Side chain choices for a minibinder against an immunity protein 35 domain

The target is an immunity protein 35 domain-containing protein from Pseudonocardiaceae: MLDELRTVLLDAAEDDWVYFAELESMILEITGSSDDLLRRAGEAAVQFVRDGTIIPGTLTETHGFTPWPTTPDESADRIHHEVTTMIRHGQDPLPGQICWFDIPDQTPE

The starting design is a 65-residue minibinder: SFSEEQKKIIEDMIRAYVAYRSKQYGLSEELAERIFDFFFQLALATGDLYGTFDLAKAVFKKLRQ

The site is built mostly from target loops. It combines the acidic residues D15, D16, E22 and E61 with hydrophobic surface from W17, Y19, L59, L94, P95 and W100, and the binder meets it with helices 1 and 3. All structures here are models, and the effects on binding are computed estimates that no experiment has tested.

1. What does M13T do in binder helix 1? It is computed to be favorable, and this variant becomes the running best. Methionine rests against target G96 and W100. Threonine keeps that packing and adds a hydrogen bond to the backbone of target P95, which probably explains the gain.

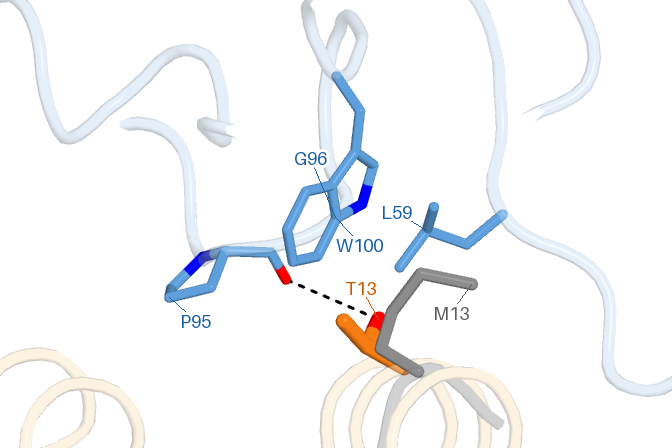
M13T beside target P95, G96 and W100, with the old side chain in gray, the new one in orange and target residues in blue. These views use one predicted model apiece and draw its polar contacts as dashes; the text counts only contacts that most of the models share.

2. How does Y50V fare in helix 3? The computed effect is neutral, so the running best keeps tyrosine. The ring lies against target Y19 and A21, whereas the smaller valine touches target P95. One hydrophobic contact seems to stand in for another.

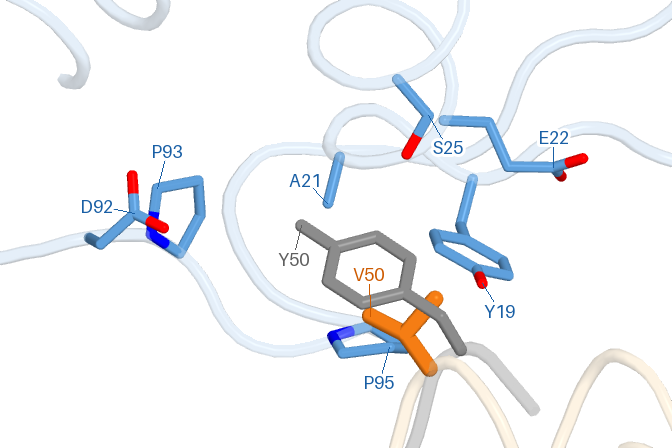
Y50V with target Y19, A21 and P95.

3. What happens when Y20F removes a hydroxyl from helix 1? This mutation is also computed to be neutral and is not kept. Phenylalanine sits against target W17 and the loop from E61 to G64 just as tyrosine does, suggesting that the hydroxyl adds little.

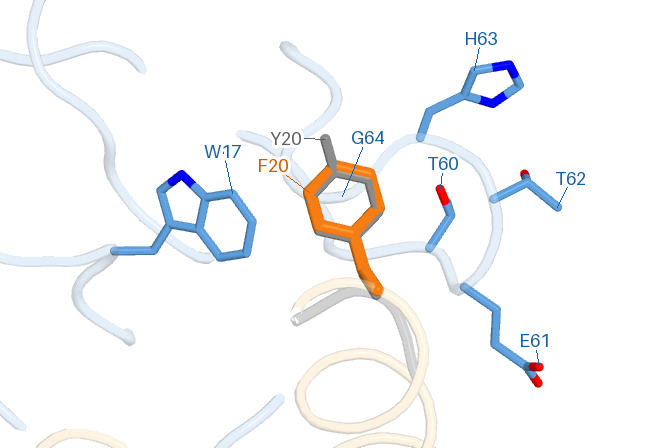
Y20F with target W17 and T60 through G64.

4. What about reversing a charge in helix 1 with R21E? It is computed to be strongly unfavorable. Arginine forms a salt bridge with target D16 and leans on target W17. Glutamate gives up these interactions and brings a negative charge close to that aspartate, so repulsion likely compounds the loss.

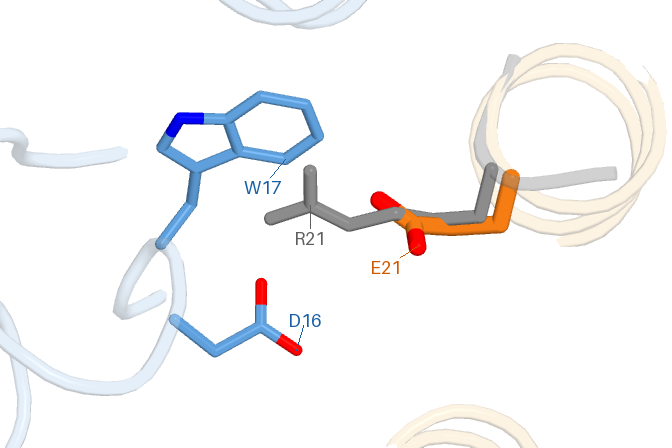
R21E with target D16 and W17.

5. How does Y20Q, an amide in place of the ring, compare? The variant is computed to be unfavorable. Glutamine still touches target W17, E61 and G64 and gains a hydrogen bond to the E61 backbone, but it loses target T62 and H63. The new bond apparently cannot replace the broad face of a ring.

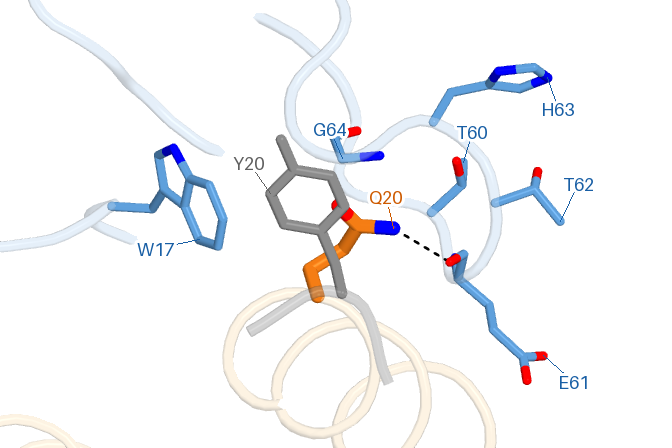
Y20Q with target W17 and T60 through G64.

6. What comes of R64K, which exchanges positive side chains at the end of helix 3? The exchange is computed to be unfavorable. Arginine holds target D15 through a salt bridge and a hydrogen bond to its backbone, while lysine finds no lasting contact. The reach and branched hydrogen bond donors of arginine seem to matter beyond its charge.

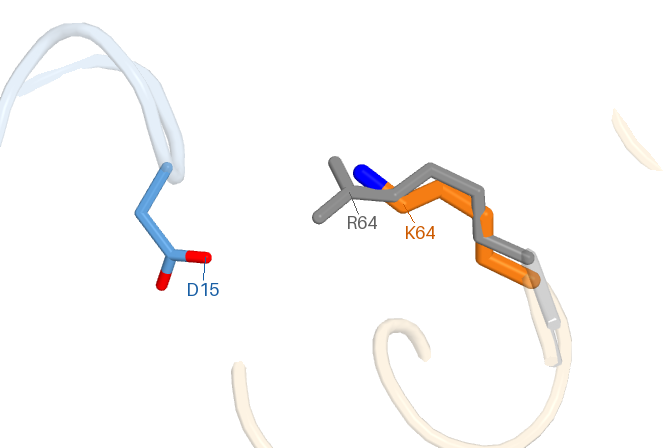
R64K with target D15.

7. And K61F, a turn earlier in the same helix? It too is computed to be unfavorable. Lysine lies against target D15 and pairs with its charge, whereas phenylalanine has no stable partner on the target. Binder R64 also loses its salt bridge to that aspartate, so these basic residues may support each other.

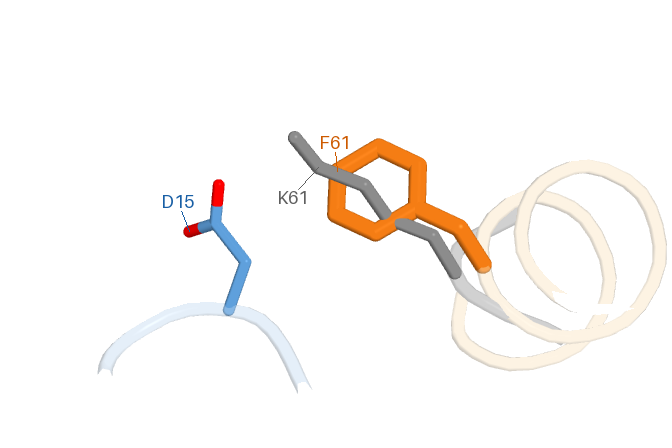
K61F with target D15.

8. What do T13I, R21E and R64P do together? The combination is computed to be strongly unfavorable. No reliable binding pose emerges, so the new contacts cannot be read. R21E is already costly alone. In addition, isoleucine lacks threonine's hydroxyl for bonding to target P95, and proline cannot form a salt bridge with target D15, but each mutation's share is unknown.

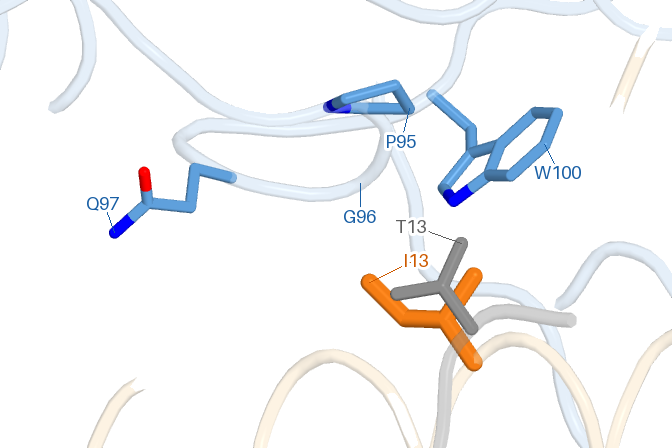
T13I, one of the three mutations, with target P95, G96, Q97 and W100.

9. How does the uncharged replacement R21Q fare? Its computed effect is strongly unfavorable. Glutamine only grazes target D16 and W17, where arginine supplies a salt bridge and packing. Since glutamine brings no repelling charge, losing arginine's interactions appears sufficient for a large penalty.

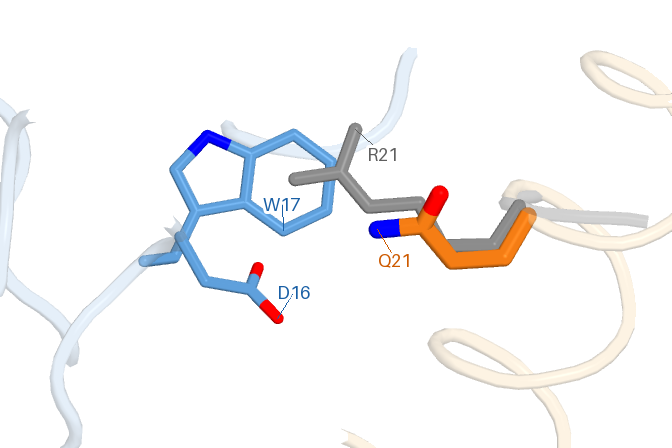
R21Q with target D16 and W17.

10. What does the extra bulk of A19V do in helix 1? It is computed to be favorable and joins M13T in the running best. Both alanine and valine touch target E61. Valine may cover more of that glutamate's hydrocarbon stem, though the contacts alone do not explain the gain.

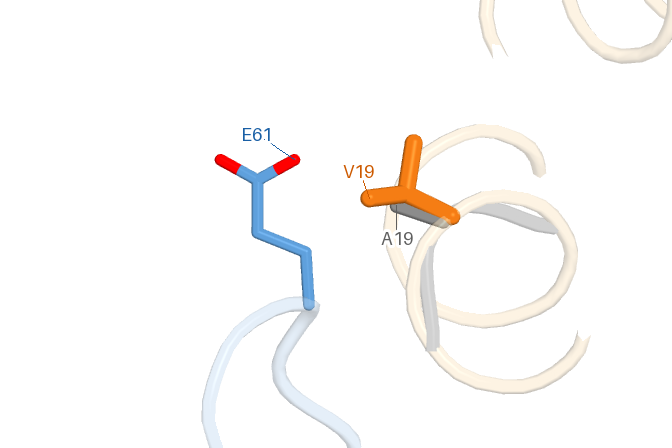
A19V with target E61.

11. What if Y17K adds a positive charge to helix 1? The result is computed to be strongly unfavorable. Tyrosine hydrogen bonds to target D16 and fits against target D16, W17 and L59. Lysine forms a salt bridge with the aspartate and keeps the leucine, but loses the tryptophan. Binder F53 also parts from target W100, and binder K57 loses its bonds to target W17 and E22. The ring may therefore help seat helix 3 as well.

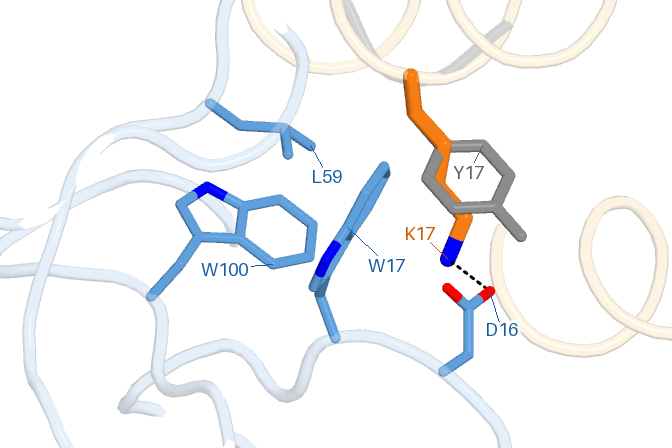
Y17K with target D16, W17, L59 and W100.

12. How do V19E, R21F and K23H combine in helix 1? Together they are computed to be strongly unfavorable. Phenylalanine keeps contact with target W17 but cannot pair with the charge of target D16, and binder Y17 slips off that tryptophan. The new glutamate sits against target E61, another acid, while histidine drops lysine's faint contact with target E61 and T62. The missing salt bridge is a plausible cause, though it is not isolated here.

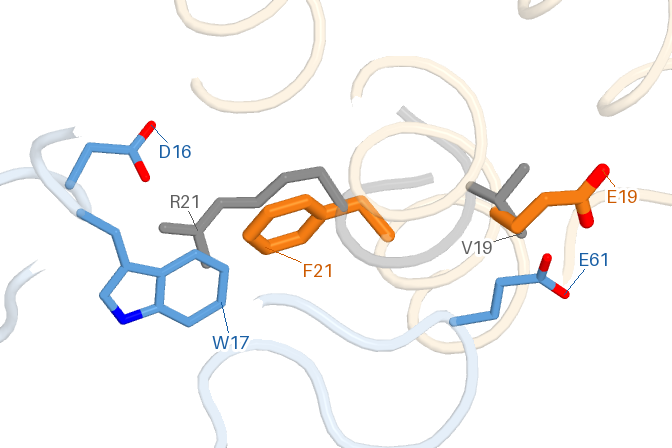
R21F and V19E with target D16, W17 and E61.

13. What about Y20L, which is hydrophobic without being aromatic? Leucine is computed to be strongly unfavorable. It keeps target W17, E61 and G64 but trades target T62 and H63 for L59 and T60. Binder A16 loses target L59, while binder Y50 gains hydrogen bonds to target D92 and the P93 backbone. As with glutamine, a ring's reach along the loop seems to be missed, though the contacts do not clearly show why leucine costs more.

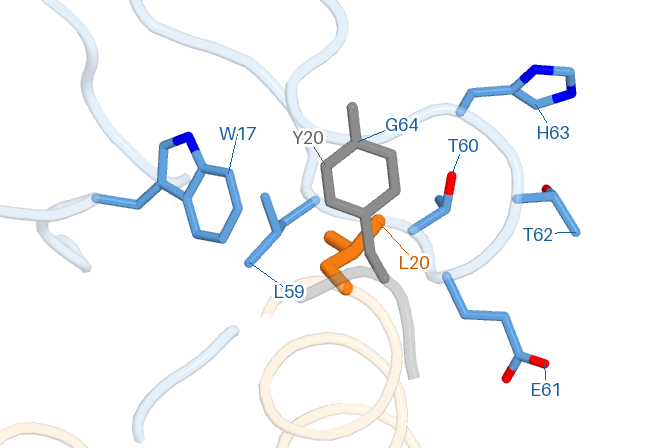
Y20L with target W17 and L59 through G64.

14. What follows when L49A, Y50V and F53M shrink three side chains in helix 3? This variant is computed to be favorable, and all three mutations enter the running best. Alanine keeps target P95 but releases target L94, which binder I10 now touches. Valine leaves target A21, stays against target Y19 and P95, and hydrogen bonds to that tyrosine through its backbone. Methionine preserves phenylalanine's contacts with target Y19, P95 and W100, and binder D54 gains a hydrogen bond to target Y19. Smaller side chains may let the helix settle more snugly. Y50V alone is neutral in an earlier background, so the credit stays with the set.

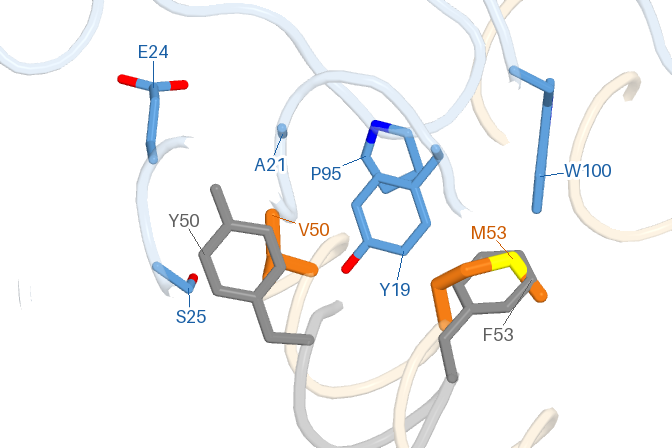
Y50V and F53M with target Y19, A21, P95 and W100.

15. Does Q6E, early in helix 1, change anything? It is computed to be neutral, and the running best stands. Either side chain rests on target L94, probably through the carbon stem they share. Binder K57 gains a salt bridge with target D16, with no evident net benefit.

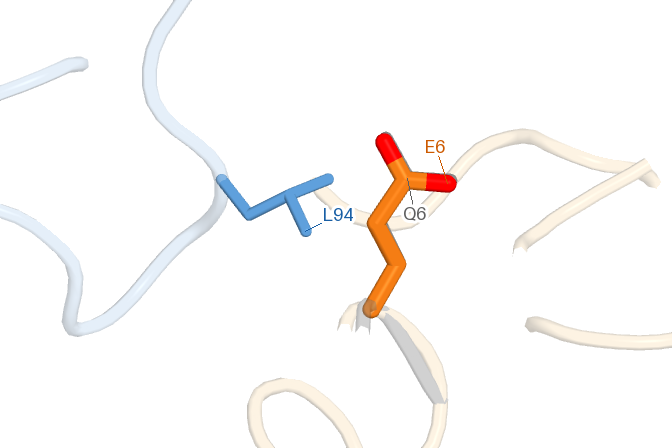
Q6E with target L94.

16. How does F2W fare in the binder's opening loop? The larger ring makes no appreciable computed difference and is not carried forward. Phenylalanine and tryptophan both touch target L94, and the extra surface finds no new partner.

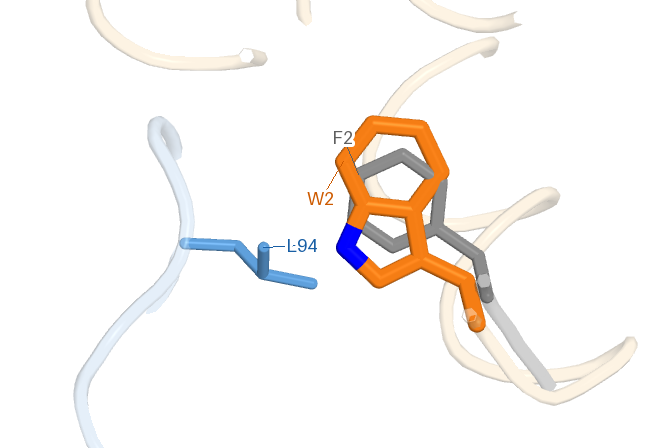
F2W with target L94.

17. What do Y25L, I35L and L55A, one in each helix, do together? They are computed to be neutral, leaving the running best unchanged. None of these positions has a persistent target contact before or after, which probably accounts for the tolerance.

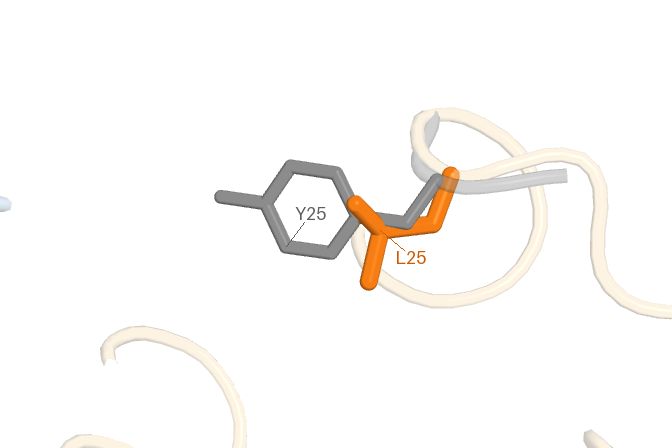
Y25L, with no target residue near enough to be drawn.

18. What happens when I9Q makes a helix 1 position polar? The computed outcome is neutral, so isoleucine stays. Glutamine retains contact with target L94 and Q97 and adds a hydrogen bond to the target P95 backbone. Meanwhile binder T13 loses its packing against target G96, as does binder V50 against target Y19, so gains and losses may cancel.

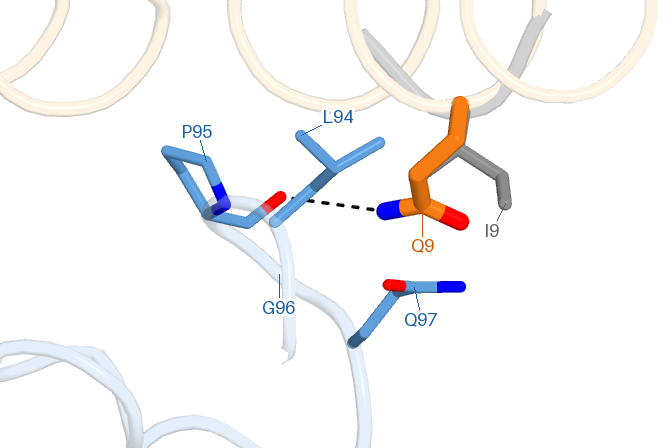
I9Q with target L94 through Q97.

19. How do K8E, Y17F and R21Q fare together in helix 1? The trio is computed to be unfavorable. Binder position 8 has no lasting target contact either way. Phenylalanine keeps tyrosine's packing and adds target W100 but loses the hydrogen bond to target D16, while glutamine only brushes target D16 and W17. Binder R64 shifts its salt bridge from target D15 to D16, and binder V50 stops packing against target Y19. Losing binder R21 is the likeliest cause, and the shifted bridge may be why the penalty is milder than for R21Q alone in an earlier background.

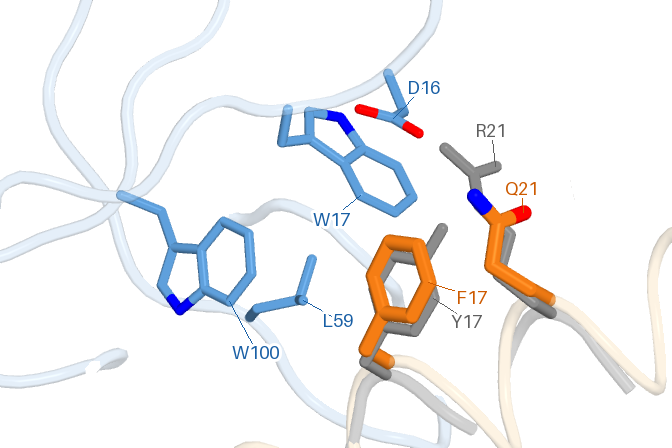
Y17F and R21Q with target D16, W17, L59 and W100.

The best design overall is variant 14, which carries M13T, A19V, L49A, Y50V and F53M. It is computed to be far more favorable than the start, and its interface is predicted with confidence.

Its sequence is: SFSEEQKKIIEDTIRAYVVYRSKQYGLSEELAERIFDFFFQLALATGDAVGTMDLAKAVFKKLRQ

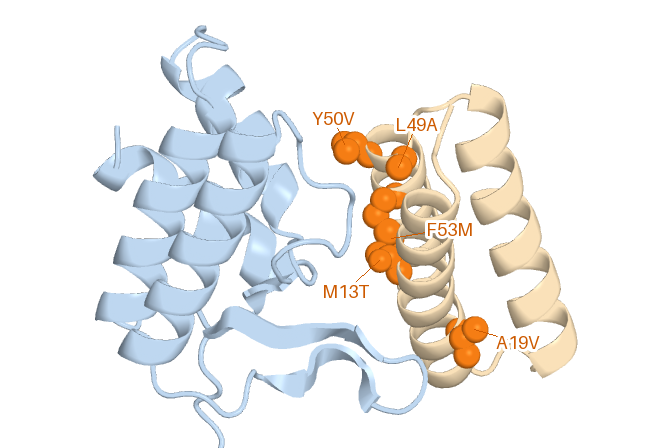
The final complex, with the target in pale blue, the binder in pale orange and side chains that differ from the start as orange spheres.

Against this target, the predictions favor specific basic side chains facing the acidic patch: binder R21 at target D16, and binder K61 and R64 at target D15. Binder K57 likewise pairs with target E22, although it is never varied. The predictions also favor aromatic rings beside target W17, with tyrosine at binder position 17 and tyrosine or phenylalanine at 20.

Near target Y19, P95 and W100, the preference is for modest bulk: threonine at binder position 13 to bond with the target backbone, and alanine, valine and methionine as a set at 49, 50 and 53. Valine is favored over alanine at binder position 19, against target E61. Binder positions 2, 6 and 9 tolerate the replacements tried. The changes to avoid are replacing binder R21, removing the ring at 17 or 20, and giving up the salt bridges to target D15, even through a swap as conservative as arginine to lysine.